Q: What are the two sequences?

A: The target is acyl-CoA thioester hydrolase YbgC, from Pseudomonadota: MIDAMQPTFYYPVTVFYEDTDAAGVVYHANYLKFMERARTIFLQQKGIRLSDIIAQDKVQFLVRAASISYERPARLEQSLTVATKITKFGRASMHFKQNIFIDVARPETLVCSGDVVIVCTDLQYKPCAIPERILGEIKE

The starting design is a 65-residue minibinder: SEEIFLMIRVGNAFFVYPADPSLSLEELRELGERLSKKIRGEYQILYIYRLKDGEWTKLAEYRIR

The two are predicted to dock like this:
Amino acid sequence: MIDAMQPTFYYPVTVFYEDTDAAGVVYHANYLKFMERARTIFLQQKGIRLSDIIAQDKVQFLVRAASISYERPARLEQSLTVATKITKFGRASMHFKQNIFIDVARPETLVCSGDVVIVCTDLQYKPCAIPERILGEIKE
Amino acid sequence: SEEIFLMIRVGNAFFVYPADPSLSLEELRELGERLSKKIRGEYQILYIYRLKDGEWTKLAEYRIR
């Protein structure tokens, strides 16, 4: 049988003027927005729309924790790649490793590295198990 | 040692899966086609790459959809 692991998903992001501060570099908090876009598209590509899981499964995903290390700045009009991998599944959580590169083929172009914990909650923000339907889509 | 990777490109994004290096090219293609069915989006391209001694070699490229 196939000995496949969780994939790494690569998603391009262009730095727009709105993403930068007065010095012309990406404001550090906006890297979290790039990481969120990548996670959202990853889930969509796996057949999971966030609005649908609220309506169908009565659950939602929230960021519980994020830890970011910054290595080098990114600038206006640069083309970045967000590399995203789920490194751990908990009963009610998913742990993501997300790295942002200027050139994903060259590790020295790392802009920032993040560890993001997503928690599954019911609609009253109480932690709950990730529904098996959702796990089946993501783990496949 | 060598490593095998399946890359499935969908538009400007892509998924990279490690794969068992003992699989034949035909088995790797079949695995890539199964993985592709679990990824939303049309016009997917499967690439099969080998990494050995720091060098990448493209072994195959297939249009899946």
């Amino acid at each position: 049988m196939i000995d496949a692991m969780q994939p790494t998903f690569y998603y391009p992001v262009t730095v727009f003027y709105e993403d930068t501060d007065a010095a012309g570099v990406v404001y550090h908090a906006n890297y979290l927005k790039f990481m969120e876009r990548a996670r959202t598209i990853f889930l969509q590509q796996k057949g999971i729309r966030l609005s649908d899981i609220i309506a169908q499964d009565k659950v939602q995903f929230l960021v519980r924790a994020a830890s970011i290390s910054y290595e080098r700045p990114a600038r206006l009009e640069q083309s970045l790649t967000v590399a995203t991998k789920i490194t751990k599944f908990g009963r009610a959580s998913m742990h993501f490793k997300q790295n942002i590169f200027i050139d994903v083929a060259r590790p020295e172009t790392l802009v920032c590295s993040g560890d993001v914990v997503i928690v599954c909650t019911d609609l009253q923000y109480k932690p709950c198990a990730i529904p098996e339907r959702i796990l089946g889509e993501i783990k496949e | 040692s060598e490593e095998i990777f399946l890359m499935i490109r969908v538009g400007n994004a892509f998924f990279v899966y490690p794969a068992d290096p003992s699989l034949s090219l035909e088995e790797l293609r079949e695995l890539g086609e199964r993985l592709s069915k679990k990824i939303r989006g049309e016009y997917q391209i499967l690439y099969i790459y080998r990494l050995k001694d720091g060098e990448w070699t493209k072994l195959a490229e297939y249009r899946i959809r």

All structures and outcomes here are computed, and none has been measured.

Q: Where does the binder sit?

A: Its second strand pairs with the target strand running from Thr8 to Pro12. The binder's first helix and the following loop lie near target Gln45 and Glu140. Mutations are always in the binder, and the residues named as their contacts are the target's.

Q: The first round changes alanine 13 to asparagine, on the pairing strand against Phe9 and Tyr11. What happens?

A: Predicted affinity stays about the same, so alanine remains. Asparagine keeps Phe9 and trades Tyr11 for a hydrogen bond to Gln45, perhaps an even exchange.

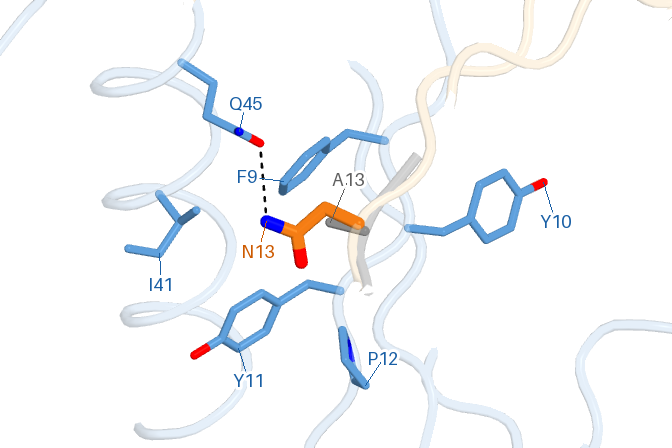
Alanine 13 to asparagine near target Phe9, Tyr11 and Gln45, with the old side chain gray, the new orange and the target blue. These views use one predicted model apiece and draw its polar contacts as dashes; some don't hold up in repeat predictions, and the text doesn't count them.

Q: What about alanine 13 to isoleucine, proline 18 to glutamate, arginine 29 to lysine and leucine 31 to glutamate? Pro18 touches Met5; on the helix, Leu31 touches Ile2 and Arg29 has no regular partner.

A: The modelled interaction gets weaker. Ile13 adds Gln45 and Glu18 keeps Met5, but Glu31 loses Ile2. No single cause can be separated out.

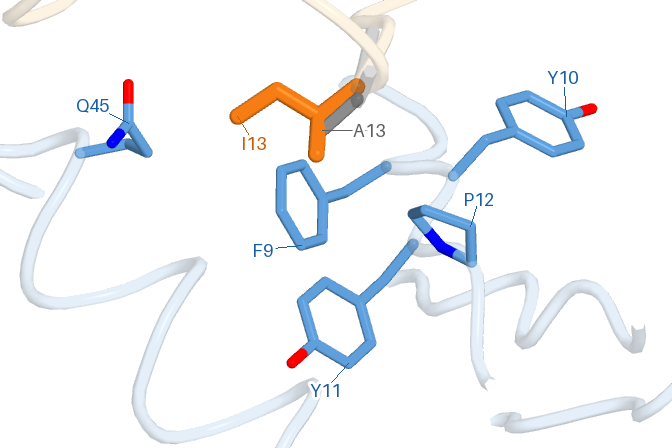
Alanine 13 to isoleucine beside target Phe9, Tyr11 and Gln45.

Q: Next come alanine 13 to glutamine, phenylalanine 15 to leucine, tyrosine 17 to isoleucine and isoleucine 39 to histidine. Phe15 sits among Pro7, Phe9, Phe42, Gln45 and Lys46, Tyr17 meets Pro7, and Ile39, in the loop, grazes Gln45.

A: This is predicted to impair binding severely, and no reliable complex emerges. Losing the widely connected ring at 15 is one possible cause.

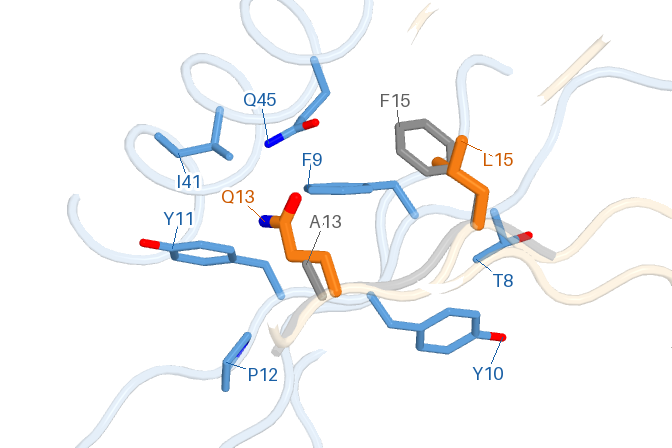
Phenylalanine 15 to leucine and alanine 13 to glutamine, overlaid on the earlier pose near target Phe9 and Gln45.

Q: And phenylalanine 15 to tryptophan alone, in that same pocket?

A: It is expected to enhance affinity, and becomes the best design so far. Tryptophan keeps the pocket contacts and hydrogen-bonds to Gln45, which binder Val10 now touches too. The larger ring probably fills the space better while offering an NH donor.

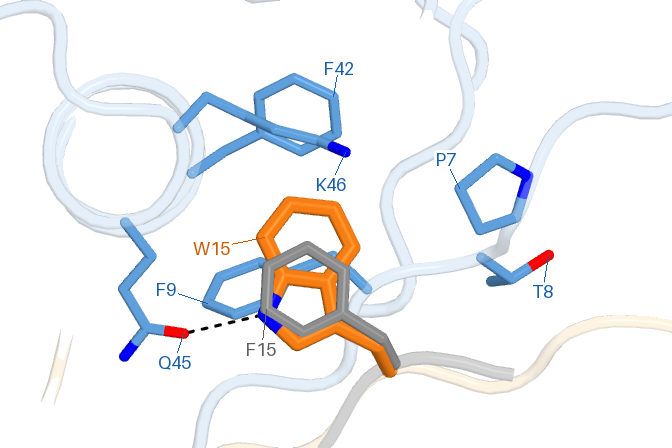
Phenylalanine 15 to tryptophan among target Pro7, Phe9, Phe42, Gln45 and Lys46.

Q: Now take methionine 7 to phenylalanine, alanine 13 to isoleucine, tryptophan 15 to leucine and arginine 40 to lysine. Met7, on the first strand, has no regular partner. Arg40, in the loop, has a backbone bond with Gln45, touches Gly47 and now forms a salt bridge with Glu137.

A: Predicted affinity falls sharply, with no dependable placement. Leucine at 15 is again a suspect, though not isolated.

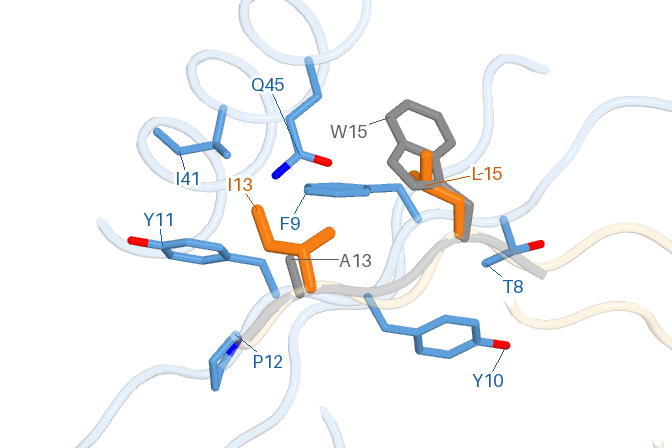
Tryptophan 15 to leucine and alanine 13 to isoleucine, superimposed on the earlier pose near target Phe9 and Gln45.

Q: What of phenylalanine 14 to leucine, valine 16 to leucine, tyrosine 17 to aspartate and isoleucine 39 to valine? Phe14 and Val16 both rest against Tyr10, and their backbones bond with Tyr10 and Thr8 respectively.

A: The modelled interaction gets much weaker, and the binder's position is uncertain. Replacing good strand formers together may unsettle the pairing.

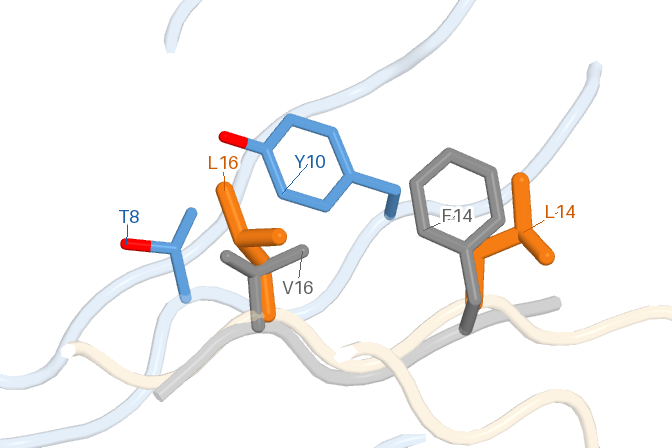
Valine 16 to leucine and phenylalanine 14 to leucine, overlaid on the earlier pose by target Thr8 and Tyr10.

Q: Suppose phenylalanine 14 to tyrosine and tryptophan 15 to tyrosine, at Tyr10 and the pocket, come with proline 18 to methionine and isoleucine 39 to valine.

A: That is expected to reduce affinity greatly. Tyr15 still bonds to Gln45 but misses Lys46, Met18 only brushes Met5, and binder Val10 leaves Gln45. The hydrogen bond alone appears insufficient.

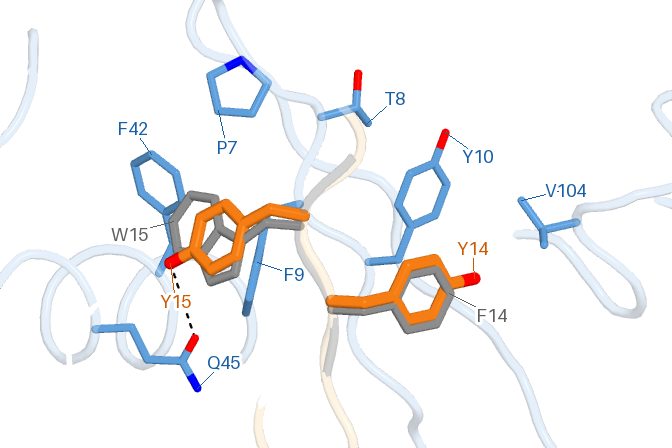
Tryptophan 15 to tyrosine and phenylalanine 14 to tyrosine near target Phe9, Tyr10 and Gln45.

Q: How about asparagine 12 to methionine, alanine 13 to leucine, proline 18 to phenylalanine and lysine 38 to glutamine? Asn12, in a loop, touches Pro12, and Lys38, on the helix, touches Glu140.

A: Binding is predicted to suffer badly. Leu13 gains Ile41 and Gln45, but binder Trp15 loses its Gln45 hydrogen bond and Phe18 hardly reaches Met5. Bulk at 13 may compete for room around Gln45.

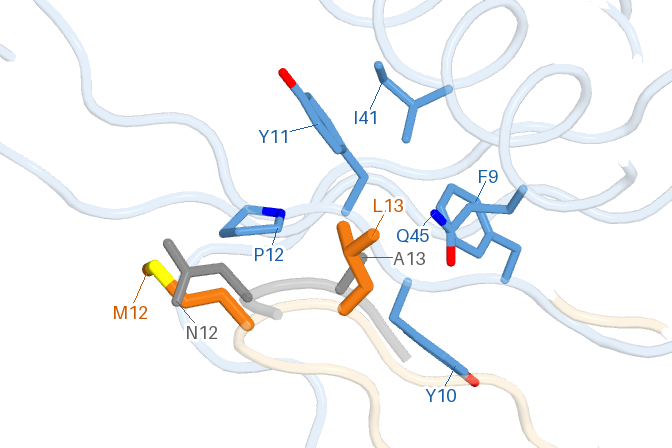
Alanine 13 to leucine and asparagine 12 to methionine near target Pro12, Ile41 and Gln45.

Q: And alanine 13 to leucine and lysine 38 to glutamine, with phenylalanine 14 to isoleucine and isoleucine 39 to leucine, near Tyr10 and Gln45?

A: The modelled interaction weakens. Ile14 preserves the pairing and Leu39 reaches Lys46, while Leu13 again meets Gln45 and binder Val10 loses it. Crowding there could contribute, as could removing the positive charge beside Glu140.

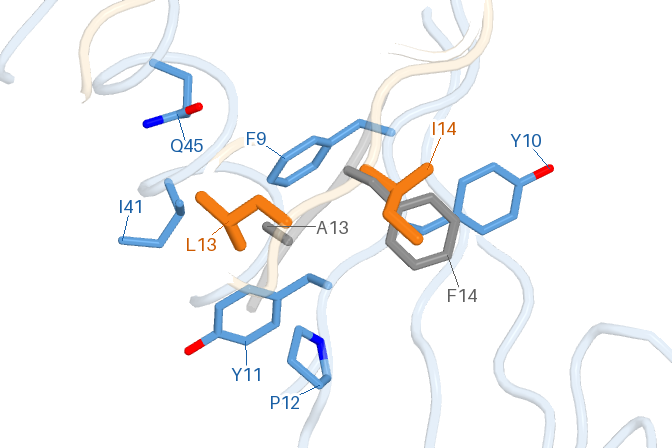
Alanine 13 to leucine and phenylalanine 14 to isoleucine by target Tyr10, Ile41 and Gln45.

Q: Another round combines alanine 13 to leucine, valine 16 to threonine, proline 18 to leucine and arginine 40 to aspartate, spanning the strand contacts and the Glu137 salt bridge.

A: Expected affinity drops steeply. Thr16 adds a hydrogen bond to Tyr10, but the salt bridge and binder Trp15's bond to Gln45 disappear. An acid probably suits the neighbourhood of Glu137 poorly.

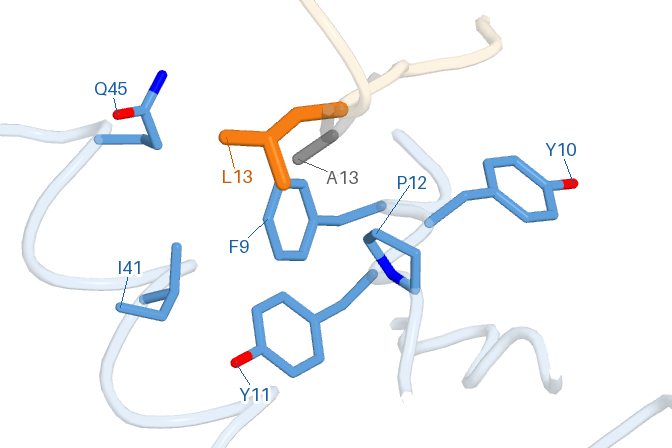
Alanine 13 to leucine near target Phe9, Tyr11 and Gln45.

Q: What follows from alanine 13 to glutamine, phenylalanine 14 to histidine, valine 16 to isoleucine and proline 18 to valine, along the strand facing Phe9, Tyr10 and Met5?

A: They are predicted to impair binding greatly. Without a trustworthy complex, there are no contacts to explain why.

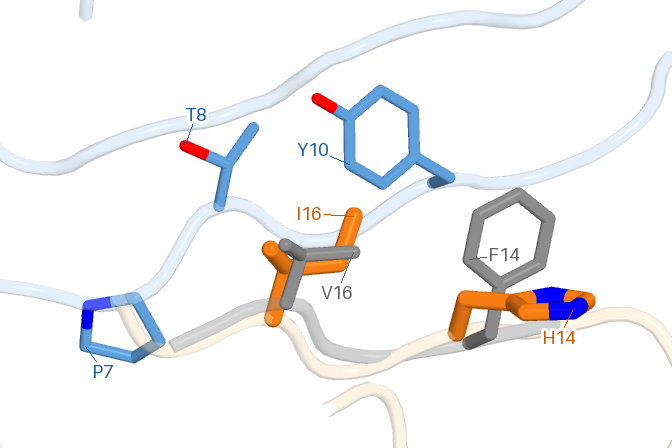
Phenylalanine 14 to histidine and valine 16 to isoleucine, placed on the earlier pose near target Thr8 and Tyr10.

Q: What does phenylalanine 14 to leucine do alone, against Tyr10?

A: The modelled interaction becomes far weaker, with no convincing placement. In this sequence, the ring seems to help hold the strand against Tyr10.

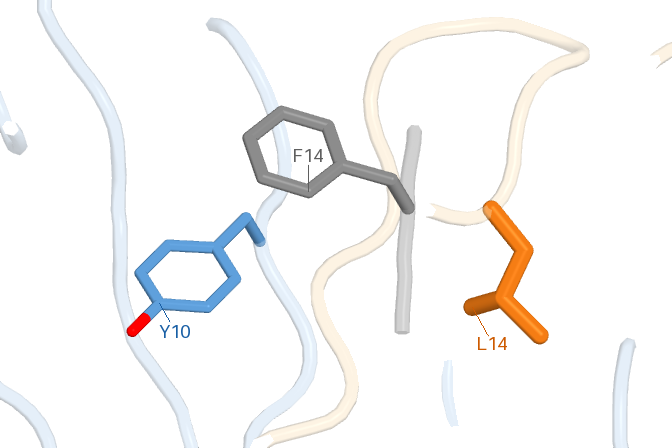
Phenylalanine 14 to leucine, overlaid on the earlier pose beside target Tyr10.

Q: Consider phenylalanine 14 to tyrosine and valine 16 to isoleucine, both at Tyr10, plus lysine 38 to arginine and isoleucine 39 to glutamate, near Glu140 and Gln45.

A: These are expected to reduce affinity. The strand stays paired, but Arg38 loses Glu140, and binder Arg40 loses Gly47 and its backbone pairing with Gln45. The cost may lie around the loop.

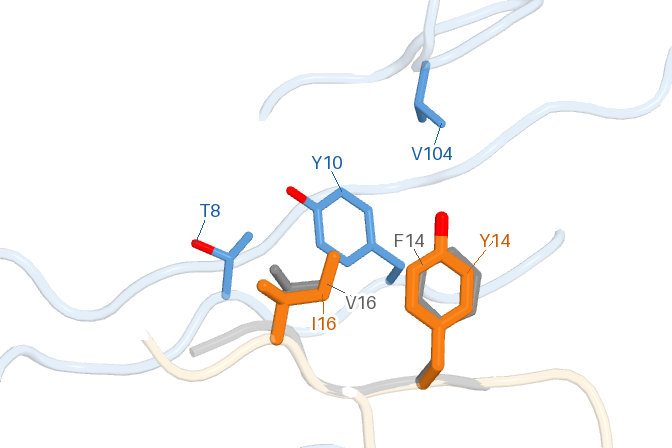
Phenylalanine 14 to tyrosine and valine 16 to isoleucine near target Thr8 and Tyr10.

Q: And alanine 13 to isoleucine with lysine 38 to glycine, isoleucine 39 to valine and arginine 40 to phenylalanine, replacing the residues facing Glu140, Gln45 and Glu137?

A: Predicted binding is much poorer. The binder shifts, Ile13 meets Ser69, and positions 38 to 40 lose contact. That positively charged stretch probably helps set the orientation.

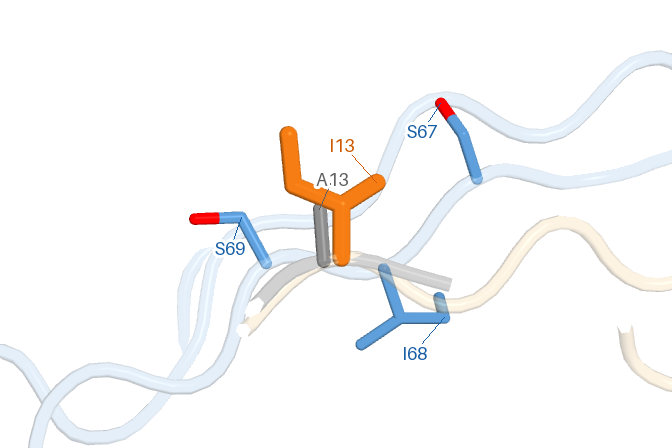
Alanine 13 to isoleucine near target Ile68 and Ser69, with the old binder laid onto the new pose.

Q: Next are alanine 13 to asparagine, phenylalanine 14 to leucine, proline 18 to glutamate and leucine 31 to glutamate. The first three face Phe9 and Tyr11, Tyr10, and Met5; Leu31 now has no regular partner.

A: Together they are predicted to improve binding, and all four carry into the best design so far. Asn13 keeps Phe9, Leu14 keeps the Tyr10 contact and pairing, and Glu18 keeps Met5. These contacts do not explain the gain. Leu14 fares badly alone, so its effect seems to depend on the surrounding sequence.

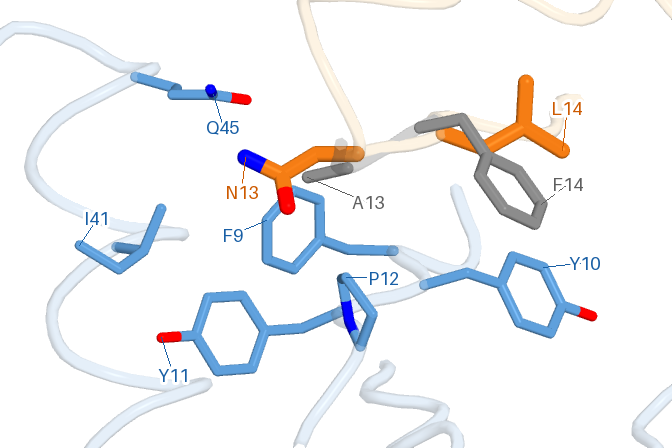
Alanine 13 to asparagine and phenylalanine 14 to leucine beside target Phe9 and Tyr10.

Q: What about tryptophan 15 to serine, in the pocket by Phe9, Phe42 and Gln45?

A: It is expected to reduce affinity drastically, and no reliable complex forms. Serine can hydrogen-bond but presumably leaves the pocket mostly empty.

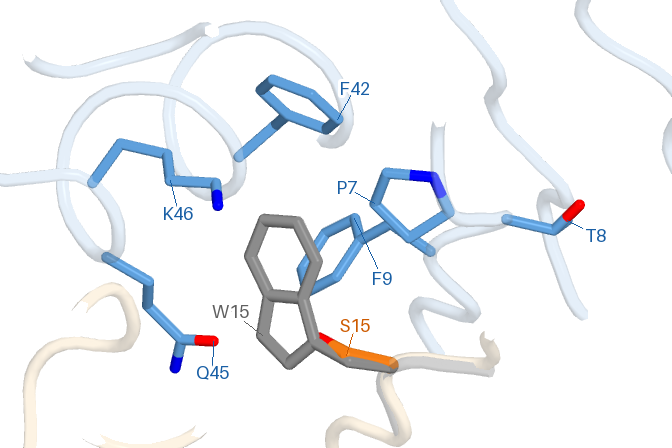
Tryptophan 15 to serine, superimposed on the earlier pose among target Phe9, Phe42 and Gln45.

Q: Then take asparagine 13 to aspartate, tyrosine 17 to phenylalanine, glutamate 18 to phenylalanine and leucine 35 to valine. Tyr17 touches Pro7 and now bonds to the Glu140 backbone, while Leu35, on the helix, grazes Glu140.

A: The modelled interaction gets far weaker. The binder docks differently, with Asp13 bonding to Ser69 and Phe18 against Leu62, Arg64 and Tyr125. Losing the tyrosine hydroxyl may help release the original arrangement.

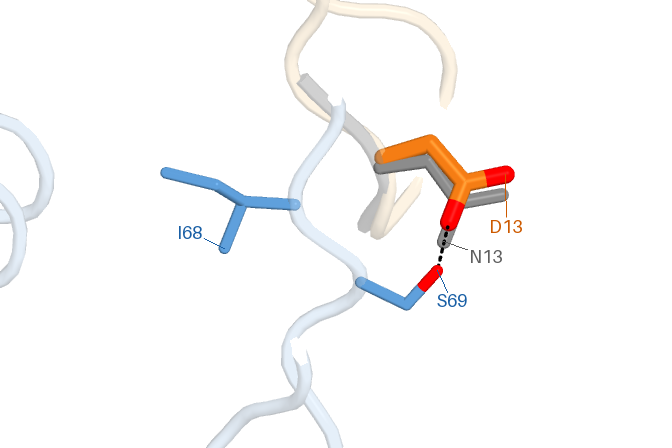
Asparagine 13 to aspartate near target Ile68 and Ser69, with the old binder overlaid on the new pose.

Q: And valine 10 to asparagine, leucine 14 to tyrosine, tyrosine 17 to leucine and isoleucine 39 to serine? Val10, on the first strand, touches Gln45, and Ile39 skims Gln45 and Lys46.

A: A large loss of affinity is predicted. The pairing at Tyr10 survives, but Asn10 leaves Gln45, binder Trp15 loses its hydrogen bond there, and Leu17 has none to Glu140. Val10 may help position Gln45 for the tryptophan.

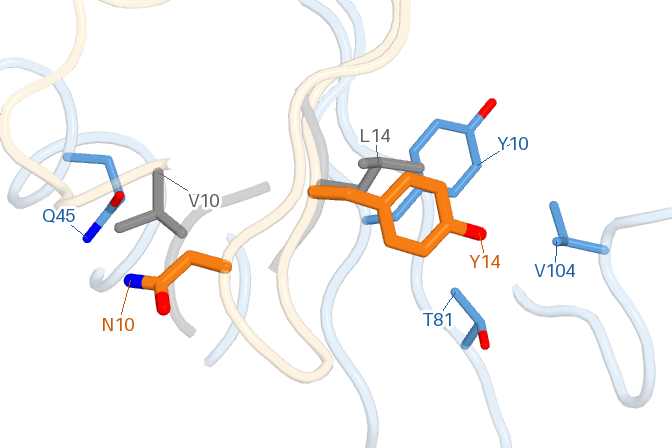
Leucine 14 to tyrosine and valine 10 to asparagine near target Tyr10 and Gln45.

Q: Which design is best overall?

A: The one carrying Asn13, Leu14, Trp15, Glu18 and Glu31, predicted to bind far better than the start: SEEIFLMIRVGNNLWVYEADPSLSLEELREEGERLSKKIRGEYQILYIYRLKDGEWTKLAEYRIR

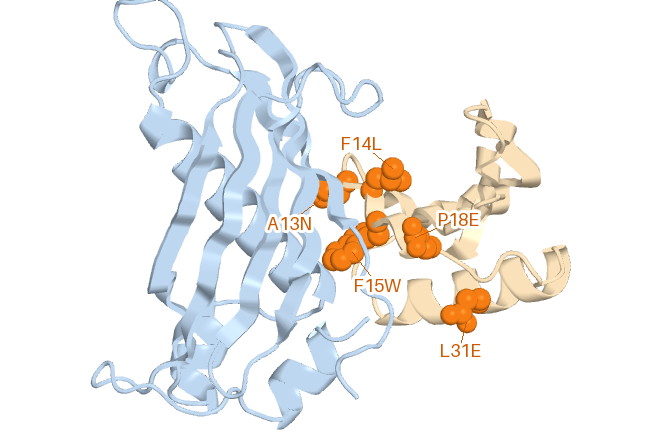
The final complex, with the target pale blue, the binder pale orange and the mutated side chains as orange spheres.

Q: What does this target want from a binder?

A: The predictions favor a strand whose positions 14 and 16 pair with target Tyr10 and Thr8, with nonpolar side chains against Tyr10. The clearest preference is tryptophan at 15, filling the pocket and bonding to target Gln45, with binder Val10 alongside. The best design also has tyrosine at 17, arginine at 34 and lysine at 38 near target Glu140, and arginine at 40 near Glu137.

They disfavor small residues at 15 and, less certainly because other mutations came along, anything larger than asparagine or branched and greasy at 13, bulky nonpolar residues at 18, and losing the positive charges at 38 and 40. Leucine at 14 is favored only in combination, so avoid introducing it alone.